Redesigning an antibody Fv against the chaperone NapD

The target, NapD: MSLNEVHISSLIVHCAPEHLATIKSQIEEIDNAEIYGESPEGKIVVVMETENQGFITDNIEVINNLPNVLSTVLVYHQIETELDENESQNKNTGTQHSQTEGEV

The starting Fv: VH: QVQLKESGPGLVQPSQTLSLTCTVSGFSLTDSAINWVRQATGRGLEWMGGVLSKGRTTYNSALKSRLTITRDTSKSQVFLKMHSLQSEDTATYYCARQEKTGSPSGYDMDAWGQGTTVTVSS VL: DIQMTQSPASLSASLGETVTIECRASEDIDDFLAWYQQKPGKSPQLLIYNADTLYTGVPSRFSGSGSGTQYSLKINSLQSEDVASYFCQHGIPPITTFGGGTKLELK

Backbone model:
Amino acid sequence: MSLNEVHISSLIVHCAPEHLATIKSQIEEIDNAEIYGESPEGKIVVVMETENQGFITDNIEVINNLPNVLSTVLVYHQIETELDENESQNKNTGTQHSQTEGEV
Amino acid sequence: QVQLKESGPGLVQPSQTLSLTCTVSGFSLTDSAINWVRQATGRGLEWMGGVLSKGRTTYNSALKSRLTITRDTSKSQVFLKMHSLQSEDTATYYCARQEKTGSPSGYDMDAWGQGTTVTVSS
Amino acid sequence: DIQMTQSPASLSASLGETVTIECRASEDIDDFLAWYQQKPGKSPQLLIYNADTLYTGVPSRFSGSGSGTQYSLKINSLQSEDVASYFCQHGIPPITTFGGGTKLELK
Repeated sequence: MSLNEVHISSLIVHCAPEHLATIKSQIEEIDNAEIYGESPEGKIVVVMETENQGFITDNIEVINNLPNVLSTVLVYHQIETELDENESQNKNTGTQHSQTEGEV
Repeated sequence: QVQLKESGPGLVQPSQTLSLTCTVSGFSLTDSAINWVRQATGRGLEWMGGVLSKGRTTYNSALKSRLTITRDTSKSQVFLKMHSLQSEDTATYYCARQEKTGSPSGYDMDAWGQGTTVTVSS
Repeated sequence: DIQMTQSPASLSASLGETVTIECRASEDIDDFLAWYQQKPGKSPQLLIYNADTLYTGVPSRFSGSGSGTQYSLKINSLQSEDVASYFCQHGIPPITTFGGGTKLELK
């Protein structure tokens, strides 16, 4: 039907250091989100892999609304067309990898 | 305790496909990302790509058209396959762990293999 | 992609001197900046992460600083074992980029 897309995004979540553990635990409950890094100063790197932009937007909204989250910054977003599907090699499959907009 | 080791052919011919294996121990591939980084002699480090803890692969855009990274979590192995080799692909190839969470390892490459040297003969 | 520009490409210094290596990102990387040390013939080793946090076992004569797009690695009281190449790297998965490196030599 529509193109099978995979969205890969990286988000930096800012909070005060004393809230890191709680916010990390809350982010870990979000499907398709993973924590890949943190700083003791209160920054968390979250990588998200979703089927569409709407799920990424929803996850960002959920995280922004977590108690004691000061801000979130999207620092990477790439859209990939499924190249490994059975039909991926039948048609001009190498052409979708467009430039993604980095955050900031 | 944490160890990574690269293995593969030391010499390949131009236009051939490179196949490398990173074998890990002391941690689970489902808990960490694994990256491939190469370094030509006397040159800097070039990130090639990686596989995230949930299995998604990411690639350096300059290499993506000819590079495939896969893994077998049950064998604790990550694989690199790169097609259409040329002389500028001569380098030492490293695999490195990027811890998913936790201090002090954070999100950075805190454990590296010793590297394997690949020469693309002319 | 975020480009990392490192300077100088090489430098020479005497034992006991303080040296500084600079790294600039093409975009704000919010302190997710790492420094690596690579001694001749060896694999890179993590030195500093989160711009200013020393990795386990790294001597306190190493320090990192900076924010936004501009970062520095400082080595106080240079020792002979500090002869190495140094690389900065933005550490925001799923992609990453290294600086071009700085080769440090003793005079």

The site lies mainly on NapD's strands. Target I8, I12, Y36, V45, V47 and Y76 offer nonpolar surface, while E34, E49, E80 and K43 supply charge. Numbering runs sequentially along each chain, and residues without a heavy-chain or light-chain label belong to the target. All structures and outcomes here are computed, and none has been tested by experiment. Each mutant is compared with the baseline, the best design so far.

What happens with heavy-chain Y107->K and light-chain E27->W/I95->M? The mutant ranks level with the baseline. The lysine gives up the tyrosine's contact with Y36, the tryptophan only grazes V75, and the methionine rests against Y76 as isoleucine did. One hydrophobic chain seems able to stand in for another there.

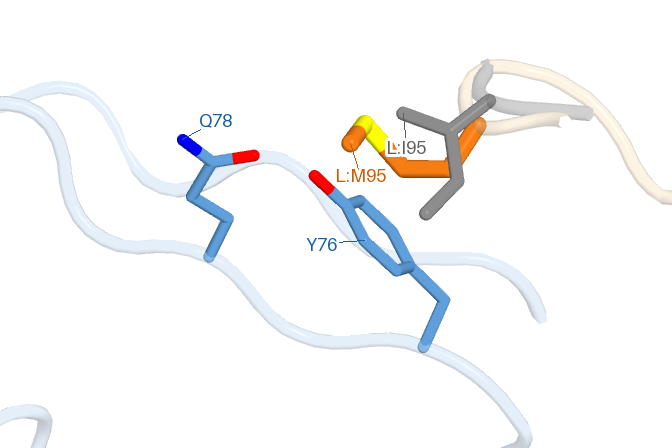
Light-chain I95->M beside target Y76 and Q78, with the old side chain gray, the new one orange and target residues blue. Only one of the repeated predictions is pictured each time, with dashes for its possible hydrogen bonds; the text follows the consensus of the predictions, so the two can differ.

How does heavy-chain K54->Y/K100->D fare? It ranks lower. The tyrosine leaves E34, which the lysine lay against, and neither residue at heavy-chain 100 holds a steady contact. Heavy-chain R56 also stops packing against E49. Removing two positive charges and adding a negative one may suit this acidic area poorly.

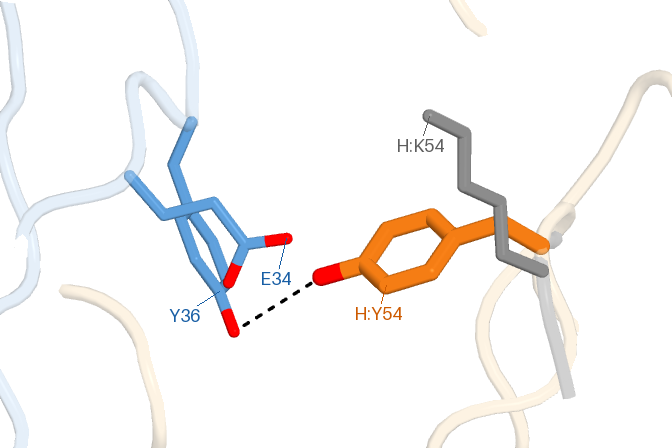
Heavy-chain K54->Y with target E34 and Y36, the old binder overlaid on the new pose.

What about heavy-chain K54->E with light-chain F32->Y/N50->D? This mutant comes out behind in the prediction. It cannot be placed reliably on NapD, so its contacts are unknown. The replaced lysine touched E34 and the asparagine lay near E38, making repulsion from the new acids a plausible cause.

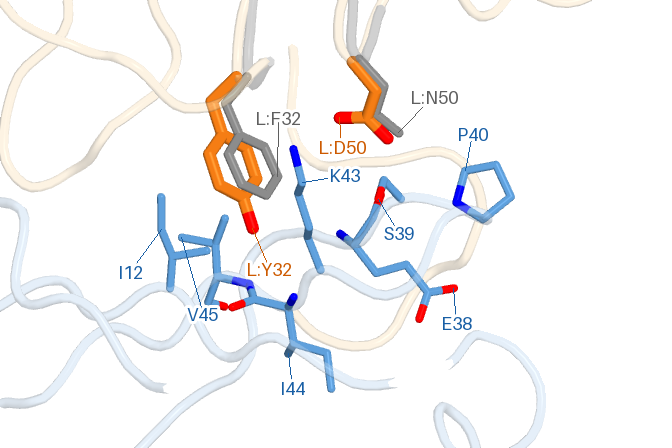
Light-chain F32->Y/N50->D overlaid on the earlier pose, with target I12, E38, S39, K43 and V45.

What does heavy-chain T57->I/Y107->W do? Predicted affinity holds steady. The isoleucine just brushes T95, while the larger ring trades Y36 for G37, E38 and V45. Light-chain contacts with I12 and V47 fade, so the mutant appears to redistribute packing without a net gain.

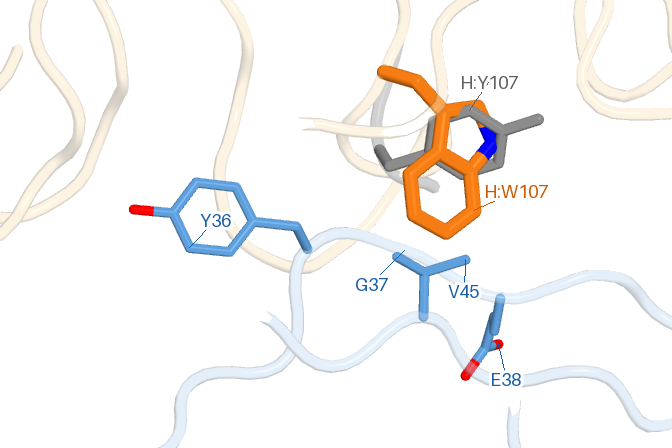
Heavy-chain Y107->W with target Y36, G37, E38 and V45.

Where does heavy-chain L52->I with light-chain D30->Q/F32->V land? It ranks about even. The isoleucine loses leucine's contact with Y36, and the small valine hardly reaches the surface phenylalanine covered. The glutamine forfeits a salt bridge to K43 but keeps a backbone hydrogen bond and adds V73 and V75, perhaps compensating.

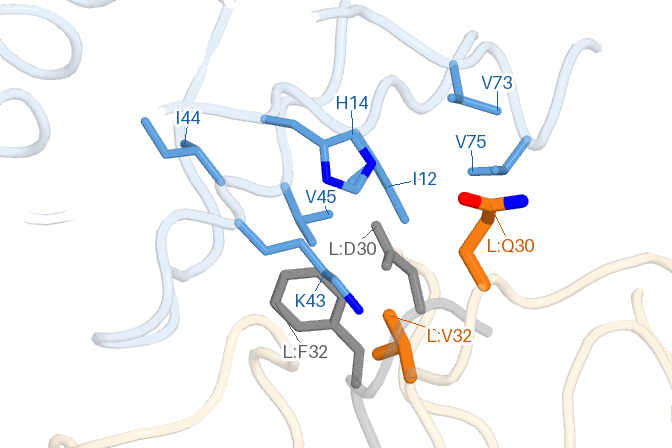
Light-chain D30->Q/F32->V near target I12, K43, V45, V73 and V75.

How does heavy-chain R56->S with light-chain F32->Y compare? The prediction is essentially unchanged. Serine replaces arginine's salt bridge to E49 with a hydrogen bond and also touches I8. The tyrosine keeps I12 and V45 but loses K43.

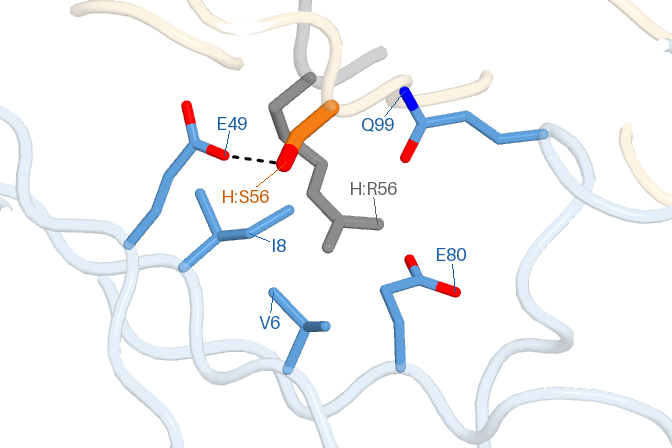
Heavy-chain R56->S with target V6, I8, E49 and E80.

And heavy-chain R56->S alone? Predicted affinity rises. The serine touches I8 and hydrogen-bonds to E49 through both side chain and backbone, while heavy-chain L52 and K54 gain contact with E49. A short polar residue probably lets the loop settle closer than arginine allowed. By comparison, light-chain F32->Y seems to have cancelled this gain in the previous mutant. The baseline now includes heavy-chain S56.

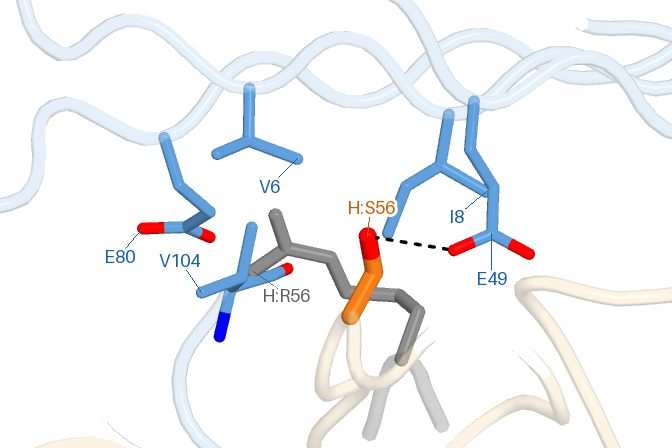
Heavy-chain R56->S, as a single change, with target V6, I8, E49 and E80.

What follows from heavy-chain K54->S/S56->I/G106->D? The combination is computed to be unfavorable. The new serine hydrogen-bonds to Y36 but abandons E34 and E49, and the aspartate, like glycine, only skims Y36. Isoleucine still touches I8 and E49, yet both hydrogen bonds to E49 vanish. Heavy-chain S53 loses its bonds too, suggesting a disrupted polar network.

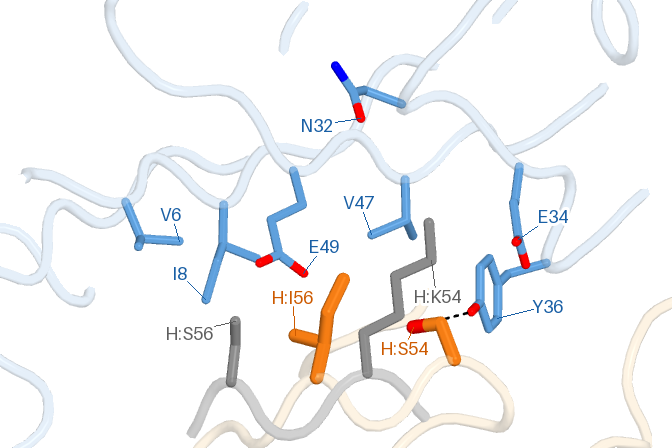
Heavy-chain K54->S/S56->I with target I8, E34, Y36 and E49.

Does heavy-chain T58->S/Y59->F matter? The ranking stays about the same. Threonine only grazed I8 and Q78, tyrosine had no lasting partner, and neither replacement finds one. Trimming a methyl and a hydroxyl apparently costs little where contact was already sparse.

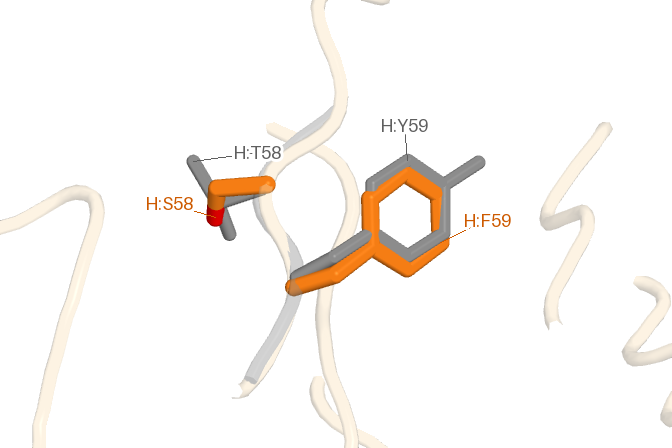
Heavy-chain T58->S/Y59->F, the old binder overlaid on the new pose, with no target residue close enough to draw.

What about heavy-chain K54->R/Y59->W with light-chain I92->F? This mutant comes out ahead in the prediction. Arginine forms a salt bridge with E34, reaches N32 and hydrogen-bonds to the D31 backbone. Tryptophan lies against Q78 and E80, where tyrosine had no steady contact. Phenylalanine keeps isoleucine's V45 and Y76 and adds S10, I12 and V75. Each larger side chain covers more surface, though their individual shares are unknown. All three join the baseline.

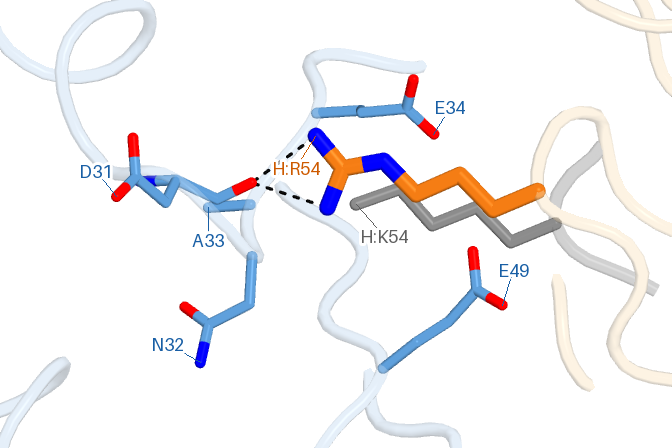
Heavy-chain K54->R with target D31, N32, A33, E34 and E49.

What does heavy-chain G106->L do? It is expected to reduce affinity. Glycine shared a backbone hydrogen bond with Y36, whereas leucine merely brushes that residue. Heavy-chain Y107 loses its own backbone bond to Y36, and light-chain I2 and H90 let go of Y76. Despite some gains elsewhere, the bulky side chain may force a poorer fit.

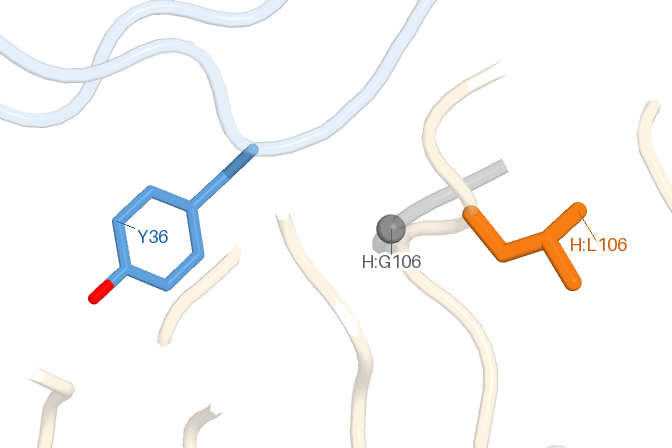
Heavy-chain G106->L beside target Y36.

How does heavy-chain L52->N/W59->H fare? It ranks far lower, and the model finds no dependable placement. Leucine had covered I8 and E49, and tryptophan Q78 and E80. More polar replacements, with a smaller ring in histidine's case, plausibly weaken both patches, but neither change can be singled out.

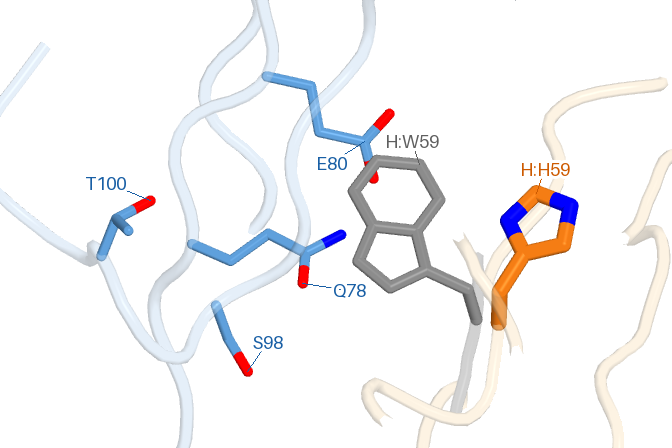
Heavy-chain W59->H with target Q78, E80, S98 and T100.

What comes of heavy-chain G106->P with light-chain D30->N? The pair is expected to enhance affinity. Proline makes no steady contact, and both backbone bonds to Y36 disappear, but heavy-chain Y107 now lies against I35, Y36 and E38. Asparagine exchanges the K43 salt bridge for a hydrogen bond and touches I12. Losing those backbone bonds therefore need not be costly. Proline may shape the loop in a way leucine does not, although the asparagine could account for the gain. Both enter the baseline.

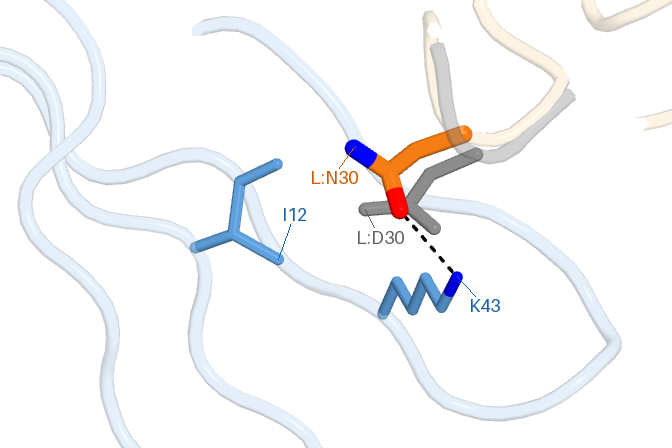
Light-chain D30->N with target I12 and K43.

Where does heavy-chain T57->R/Q98->L with light-chain F92->I land? Predicted affinity hardly moves. Arginine preserves threonine's bond to Q78, which uses the binder's backbone. Isoleucine retains only V45 and Y76 from phenylalanine's patch, while leucine presses against Y36, which glutamine only grazed. That gain may balance the loss.

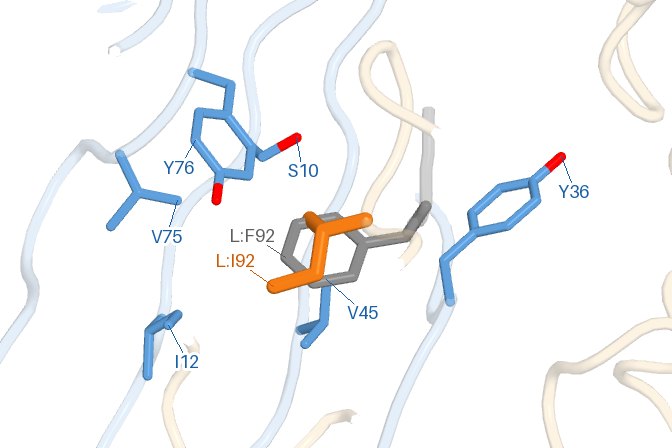
Light-chain F92->I with target S10, I12, Y36, V45, V75 and Y76.

And heavy-chain W59->Y with light-chain F92->I? Predicted affinity falls. Tyrosine loses the contacts with Q78 and E80, including a backbone hydrogen bond, and isoleucine only skims S10, I12 and V45. Light-chain I2 and H90 also release Y76. Shrinking both side chains seems to loosen this whole end of the interface.

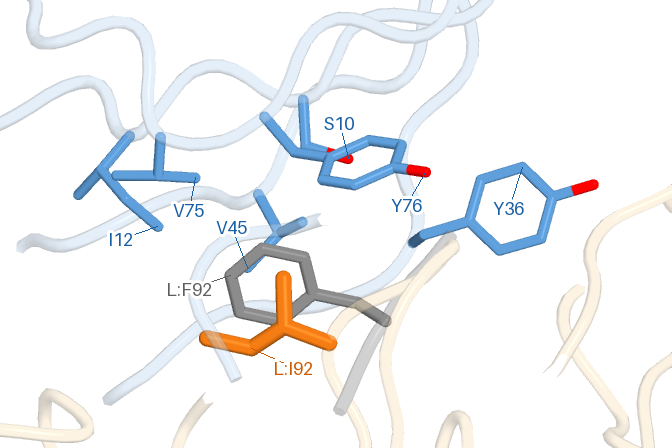
Light-chain F92->I in this double mutant, with target S10, I12, Y36, V45, V75 and Y76.

What does heavy-chain W59->Y do by itself? It ranks alongside the baseline. Tyrosine reaches Q78 and E80 only lightly, and heavy-chain T57 loses its bond to Q78, so the contacts do not explain the tie. The previous decline apparently needs light-chain F92->I, perhaps acting together with this change.

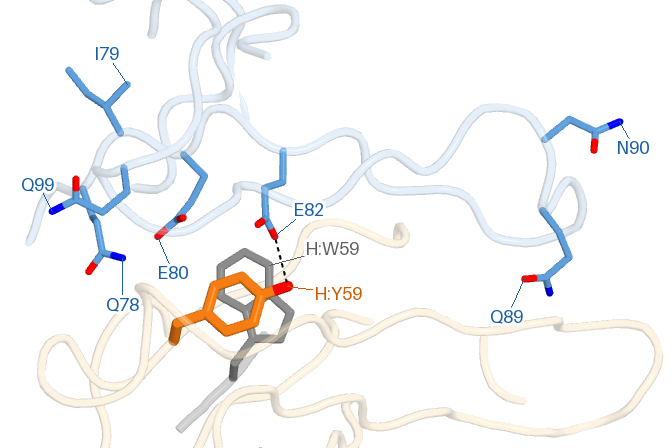
Heavy-chain W59->Y near target Q78, I79, E80 and E82.

How does heavy-chain R54->K compare? The prediction shows no clear difference. Lysine loses the salt bridge and the contacts with N32 and E49, but still touches E34 and hydrogen-bonds to the D31 backbone. Either long, positive side chain seems to serve here, and the baseline keeps arginine.

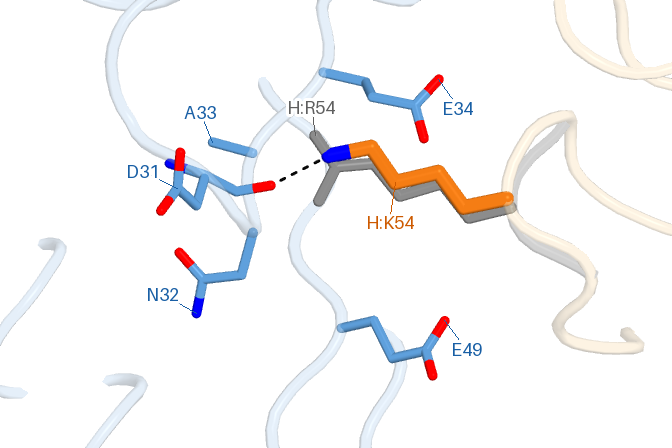
Heavy-chain R54->K with target D31, N32, A33, E34 and E49.

The best design carries heavy-chain K54->R/R56->S/Y59->W/G106->P and light-chain D30->N/I92->F. It ranks far higher than the start, with a confidently predicted interface.

Its sequence: VH: QVQLKESGPGLVQPSQTLSLTCTVSGFSLTDSAINWVRQATGRGLEWMGGVLSRGSTTWNSALKSRLTITRDTSKSQVFLKMHSLQSEDTATYYCARQEKTGSPSPYDMDAWGQGTTVTVSS VL: DIQMTQSPASLSASLGETVTIECRASEDINDFLAWYQQKPGKSPQLLIYNADTLYTGVPSRFSGSGSGTQYSLKINSLQSEDVASYFCQHGFPPITTFGGGTKLELK

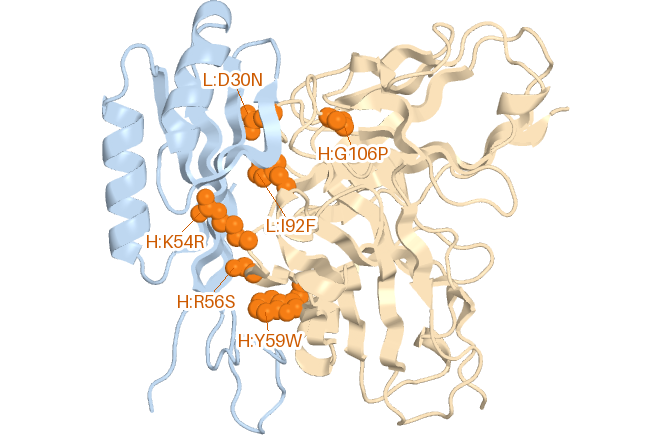
The final complex, with NapD pale blue, the binder pale orange and side chains that differ from the start as orange spheres.

What does NapD want from a binder? Around E34 and E49, the predictions favor arginine or lysine at heavy-chain 54, a small hydrogen-bonding serine at heavy-chain 56, and hydrophobic heavy-chain L52 covering I8 and Y36. Heavy-chain S53 and K100 add polar bonds to E34. Serine's advantage over arginine is the only gain traced to a single change, and it suggests that close fit can outweigh a salt bridge.

Across the nonpolar strand surface, the favored design places light-chain F92, P93, P94 and I95 against I8, I12, V45, V47 and Y76. Light-chain F32 covers V45 and K43, and light-chain N30 hydrogen-bonds to K43. Heavy-chain Y107 lies along I35 to E38, preceded by a proline, and heavy-chain W59 meets Q78 and E80, though tyrosine is tolerated there.

The predictions argue against leucine at heavy-chain 106 and, alongside the serine, tyrosine at light-chain 32. With less certainty, because the changes came in groups, they also discourage removing the positive charge at heavy-chain 54, adding acids near E34 and E38, making heavy-chain 52 and 59 more polar together, and shrinking heavy-chain W59 and light-chain F92 at once.